The target is the Polynucleotide kinase PNKP phosphatase domain-containing protein from Aeromicrobium.

Target sequence: MSESRPAVLFDLDGTLCDTRSIEHLVTGDEPDYRAFHAASARCPADPVVAEAARAAHREGRAVVIVSSREFIWRDLTMDWLVSHEIPYDGLYLRYSSDFRPAAVVKAELLGHVREDGFRPVAAWENHDAILDLWRESGIAEVHDARVESAQSP

Starting minibinder: SGERFLRLVDELLAKPEPSDRDLETVANGLVEVIAEFPDVPEVQEAAKAALRSYKEDGPDEYIDRAMATSSALSKELGRRLRKRLNAR

All structures and outcomes described here were computed, and none was measured in an experiment.

## Variant 1: K75Q and L77P

Together, K75Q and L77P in binder helix 4 were predicted to weaken binding greatly relative to the starting design. K75 had rested against target Y95 and L77 against target F71, whereas the variant could not be placed reliably on the target. Proline lacks the backbone NH that a helix needs for hydrogen bonding, which made L77P the obvious suspect, but the pair did not separate its effect from that of K75Q.

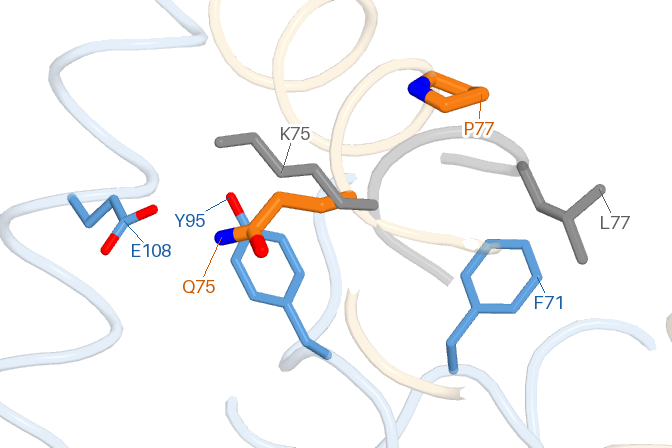
K75Q and L77P laid onto the earlier pose, with old side chains in gray, new ones in orange and target F71, Y95 and E108 in blue. Only one of the repeated predictions is pictured each time, with dashes for its possible hydrogen bonds; the discussion ignores those that don't recur across predictions.

## Variant 2: L6Q and S74N

Combining L6Q in helix 1 with S74N in helix 4 also weakened predicted binding sharply. Both original residues had touched target F71, and S74 had also fitted against target Y95 and S96, hydrogen bonding to the S96 backbone. No dependable pose emerged for the variant. Glutamine may have been too polar beside the aromatic ring, or asparagine too large for the serine's space.

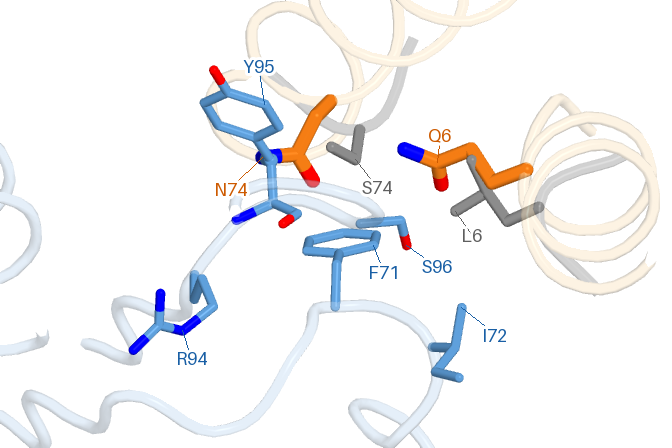
L6Q and S74N with target F71, I72, R94, Y95 and S96.

## Variant 3: D10R

The charge reversal D10R in helix 1 was predicted to make binding much weaker. The aspartate had formed a salt bridge and a backbone hydrogen bond with target R34 while lying against target I72. Arginine would put one positive charge beside another, a likely cause of the loss, although the modelled complex was too uncertain to show its contacts.

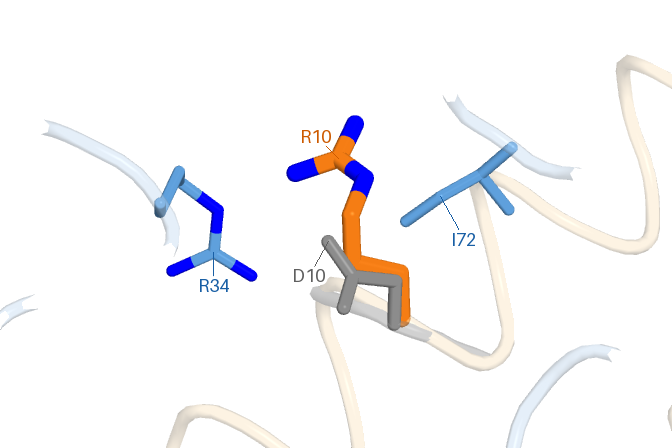
D10R laid onto the earlier pose, beside target R34 and I72.

## Variant 4: R82N

With R82N in helix 4, predicted binding weakened steeply. R82 had lain against target Y92 and H112 and paired with target D116. Asparagine instead touched target F71 and Y92 and hydrogen bonded to the backbone of target L93, in a shifted pose.

Binder E3 lost its salt bridge to target R74 and binder L6 left target F71, both now meeting target Y95, while binder K75 reached target E108. The new contacts apparently could not replace what the long, charged arginine had held in place.

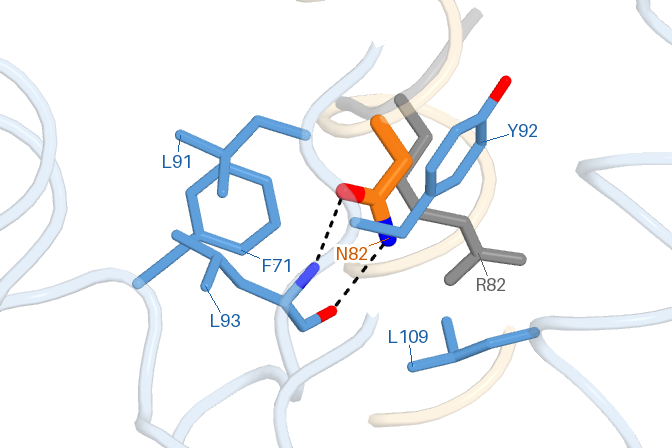
R82N with the old binder laid onto the new pose, near target F71, Y92 and L93.

## Variant 5: K75Y

Placing an aromatic ring in helix 4 through K75Y was predicted to weaken binding severely. Lysine had lain along target Y95, and tyrosine yielded no trustworthy arrangement of the two proteins. A neighbouring ring does not guarantee stacking, and the flexible, positively charged lysine may simply have suited Y95 better.

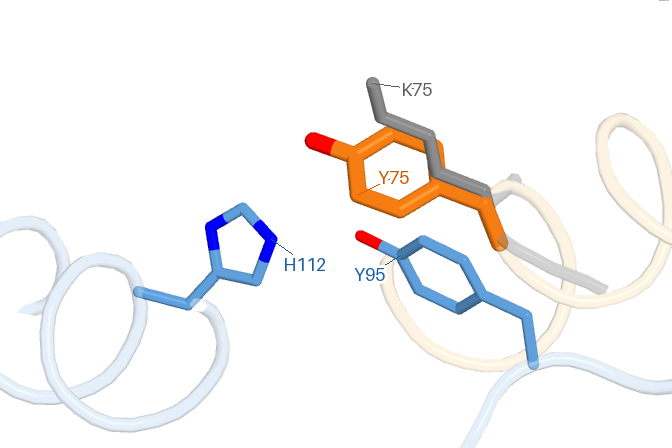
K75Y laid onto the earlier pose, with target Y95 and H112.

## Variant 6: K75V

K75V, at the same position, likewise left predicted binding far weaker than that of the starting design. The lysine's contact with target Y95 gave way to an uncertain pose. Valine is short and branches close to the backbone, so it offers little reach and is a poor helix former. Since both a larger and a smaller residue fared badly, the position seemed to need lysine's particular shape or charge.

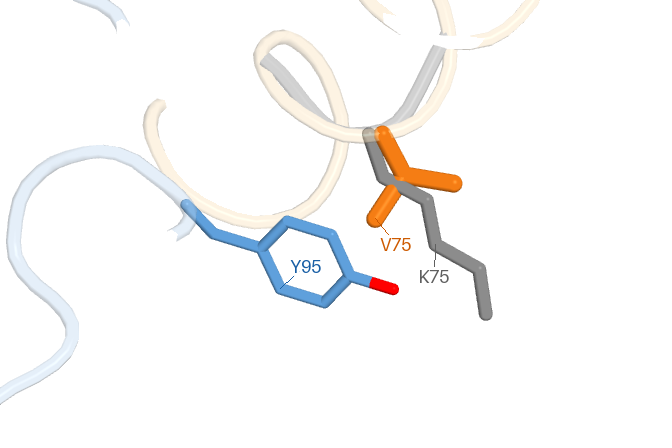
K75V laid onto the earlier pose, next to target Y95.

## Variant 7: S71N

S71N in helix 4 was predicted to strengthen binding. Serine had only grazed target Y95 and S96, while asparagine formed a hydrogen bond to the S96 backbone. The longer side chain probably closed the gap to this target loop, whose exposed backbone offered a partner for an amide. This variant became the current lead, and S71N was carried forward.

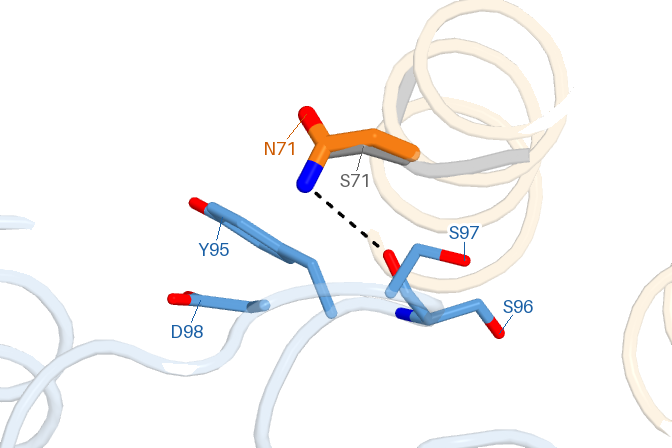
S71N beside target Y95, S96, S97 and D98.

## Variant 8: S70A

The neighbouring change S70A left predicted binding essentially level with the current lead. Both serine and alanine made only glancing contact with target S96 and S97, suggesting that the hydroxyl contributed little. Binder L6 lost its contact with target I72 at no evident cost. The change was not kept.

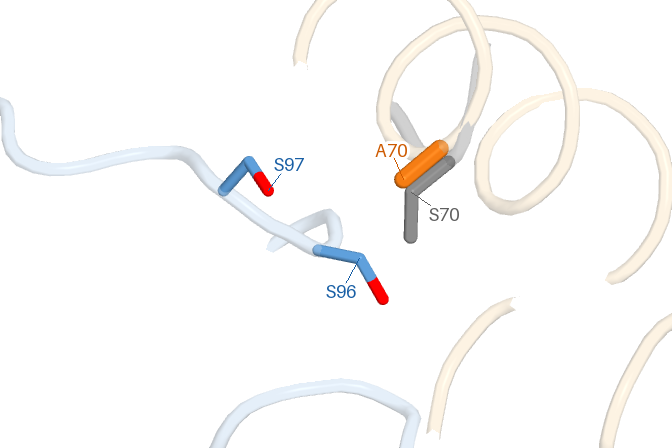
S70A with target S96 and S97.

## Variant 9: E3M

Predicted binding strengthened with E3M in helix 1. Glutamate had formed a salt bridge with target R74, but it had also sat near the negative charge of target D75. Methionine kept contact with R74 and added target F71 and I72. Elsewhere, binder D10 and A14 settled against target R34, and binder L81 against target F71.

The salt bridge was probably worth less than it looked because of the adjacent repulsion, so exchanging it for hydrophobic contact could pay off. E3M joined S71N in the current lead.

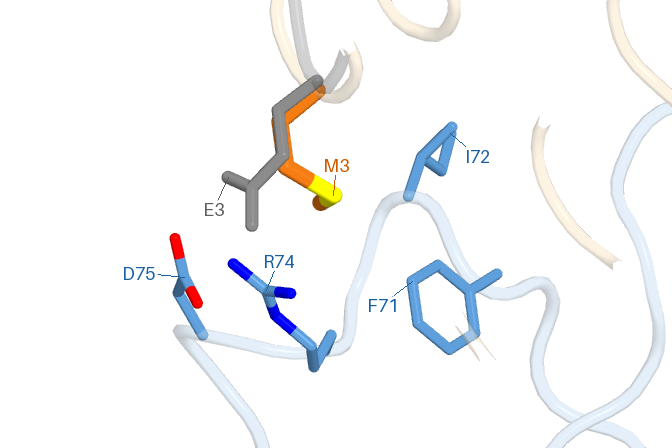
E3M among target F71, I72, R74 and D75.

## Variant 10: L81E

L81E in helix 4 was predicted to weaken binding. Leucine had nestled among target F71, R74, M78 and L91, whereas glutamate made only a salt bridge with R74. Binder R82 also lost touch with target H112, and binder L85 with target L91. As at binder position 3, a nonpolar side chain appeared more useful than a charge partner for R74, and the current lead kept its leucine.

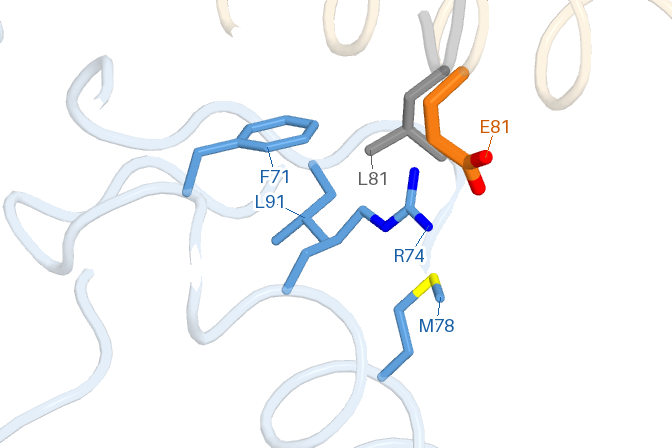
L81E with target F71, R74, M78 and L91.

## Variant 11: R7E and G78Q

The pairing of R7E in helix 1 and G78Q in helix 4 was predicted to strengthen binding. R7 had made no consistent contact, and E7 only brushed target I72. Glycine 78 had scarcely reached target F71, but glutamine lay against target F71, Y92, L93 and Y95 and hydrogen bonded to the L93 backbone. Contacts of binder A14 with target R34 and binder M67 with target S97 disappeared.

The contacts pointed toward G78Q, which plausibly filled an empty space and steadied the helix, but neither change was tested alone. Both were carried into the current lead.

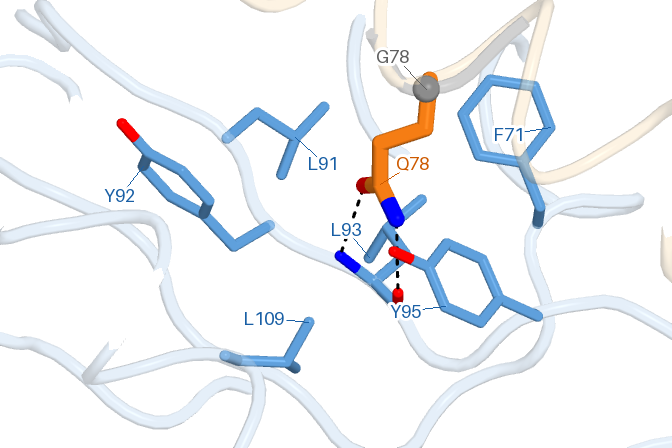
G78Q with target F71, Y92, L93 and Y95.

## Variant 12: M67Q

M67Q in helix 4 made no appreciable difference to predicted binding. Methionine had touched target F99, and glutamine touched target S97 instead. With side chains of similar length, one loop contact seemed about as useful as the other. The current lead retained M67.

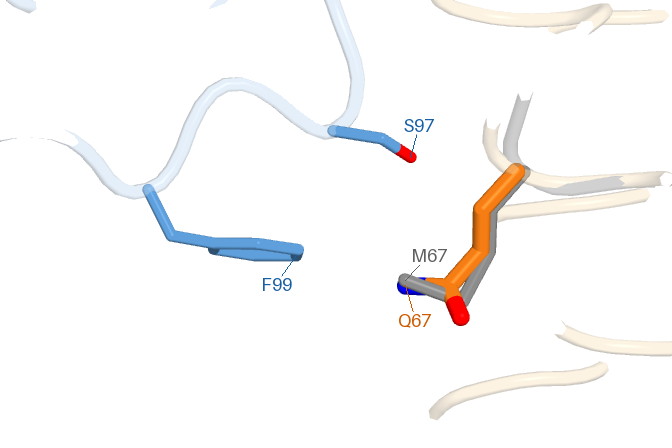
M67Q near target S97 and F99.

## Variant 13: Q78V

Shortening the glutamine in helix 4 through Q78V weakened predicted binding. Valine still met target F71 and Y95, but lost target Y92 and L93, including the backbone hydrogen bond. Binder S74 also parted from target F71, and binder N86 lost its hydrogen bond to the backbone of target D116. This supported the idea that glutamine's reach and polar tip mattered, and Q78 stayed.

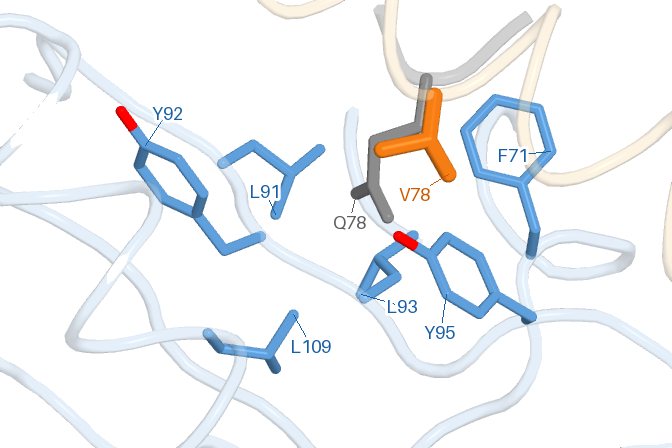
Q78V with target F71, Y92, L93 and Y95.

## Variant 14: L6F

Predicted binding was about the same after L6F in helix 1. In the current lead, leucine touched target I72, and phenylalanine extended this to target F71 and S96. Meanwhile, binder L81 lost contact with target F71, and binder R84 no longer sat close to the like charge of target R74. Gains and losses may have cancelled, and the change was not adopted.

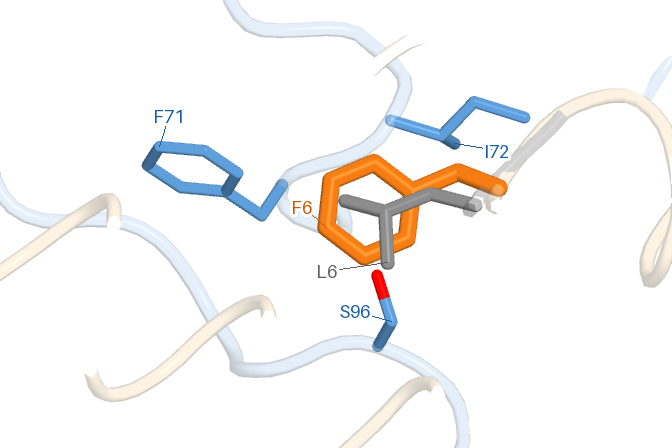
L6F beside target F71, I72 and S96.

## Variant 15: E11Q

Removing a charge from helix 1 with E11Q was predicted to be roughly neutral for binding. Glutamate had only skimmed target R34, and glutamine made no lasting contact, though binder A14 regained its contact with R34. Unlike the neighbouring binder D10, this acid appeared dispensable. The current lead was unchanged.

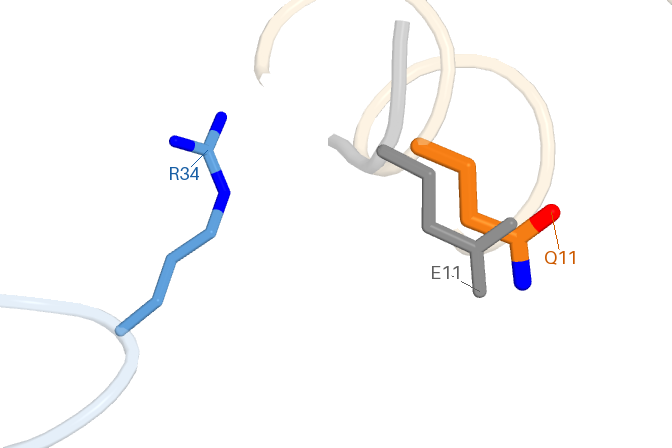
E11Q near target R34.

## Variant 16: L6F and L77E

When L6F was combined with L77E in helix 4, binding was predicted to weaken drastically. L6 had contacted target I72 and L77 target F71, but the variant had no reliable placement. Because L6F alone had been tolerated, L77E was the likelier cause. Burying a carboxylate against a phenylalanine would strip away its water without supplying a charge partner.

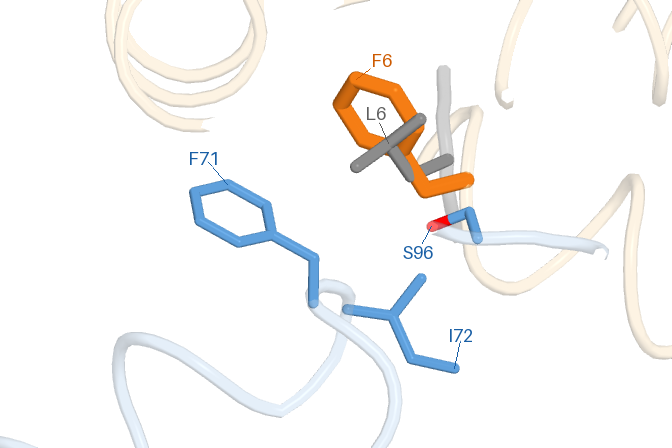
L6F from the double variant laid onto the earlier pose, with target F71, I72 and S96.

## Variant 17: L77F and R82F

Introducing L77F and R82F into helix 4 produced a large drop in predicted binding. F77 still touched target F71, as leucine had. F82 lay against target D116 and F118, giving up the arginine's contacts with target Y92 and H112 and its salt bridges to target E115 and D116.

Binder Q78, L81 and L85 lost contact with target L93, F71 and L91, respectively. Binder L6 gained target F71 and binder M67 gained target S97, but binder D10 came near the like charge of target E70. The missing salt bridges offered a plausible explanation, though crowding by F77 could have contributed.

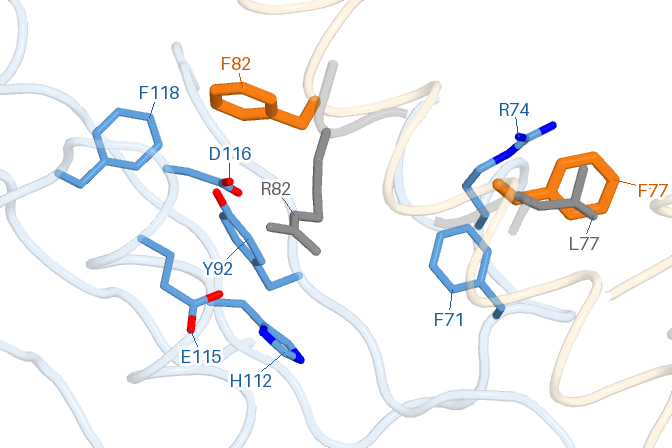
L77F and R82F with target F71, Y92, H112, E115, D116 and F118.

## Variant 18: R82I

On its own, R82I was predicted to weaken binding greatly. Arginine had spanned target Y92 and H112 and the acidic pair E115 and D116, while isoleucine gave no credible pose. Taken with the asparagine and phenylalanine variants, this suggested that the position needed both length and positive charge.

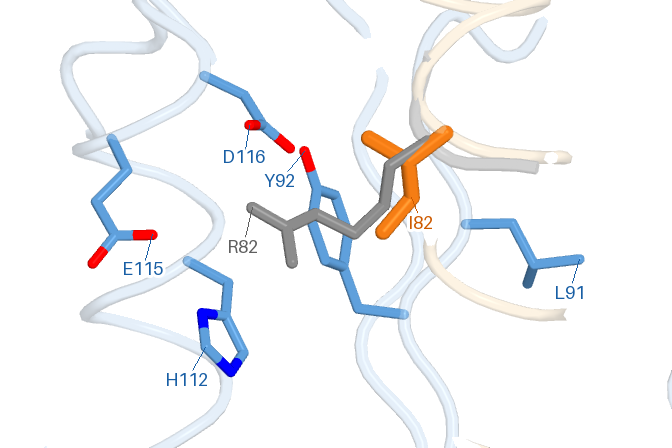
R82I laid onto the earlier pose, with target Y92, H112, E115 and D116.

## The final design

The best design overall was variant 11, carrying E3M, R7E, S71N and G78Q. It was predicted to bind far more strongly than the starting design, and its interface was modelled with confidence.

Final sequence: SGMRFLELVDELLAKPEPSDRDLETVANGLVEVIAEFPDVPEVQEAAKAALRSYKEDGPDEYIDRAMATSNALSKELQRRLRKRLNAR

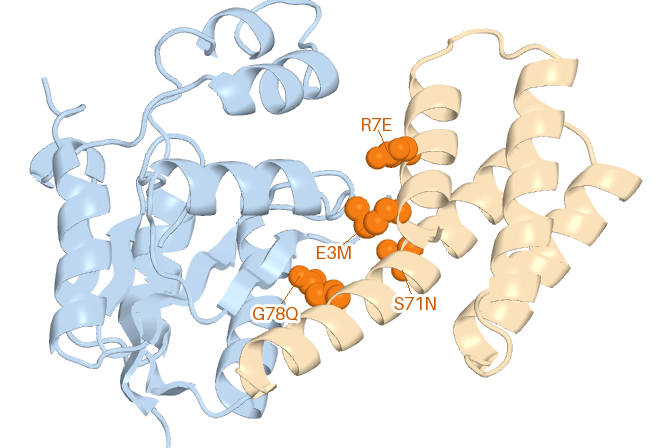
The whole final complex, with the target in pale blue, the binder in pale orange and side chains that differ from the start as orange spheres.

## What this target wants from a binder

The predictions favored nonpolar side chains around target F71, I72 and L91, supplied by binder M3 and L6 in helix 1 and L77, L81 and L85 in helix 4. Beside that patch, they favored polar groups able to reach the target's backbone: binder N71 and the small S74 at target S96, and binder Q78 at target L93. The preferred charged residues were an acid at binder position 10 facing target R34, lysine at 75 along target Y95, and arginine at 82 facing target E115 and D116.

Binder positions 11, 67 and 70 tolerated the changes tried, and position 6 accepted a larger hydrophobic residue. The predictions argued against acids at binder positions 3, 77 and 81, even where a salt bridge to target R74 was available. They also disfavored reversing the charge at 10, shortening Q78, replacing K75 or R82 and, most likely, putting proline in helix 4.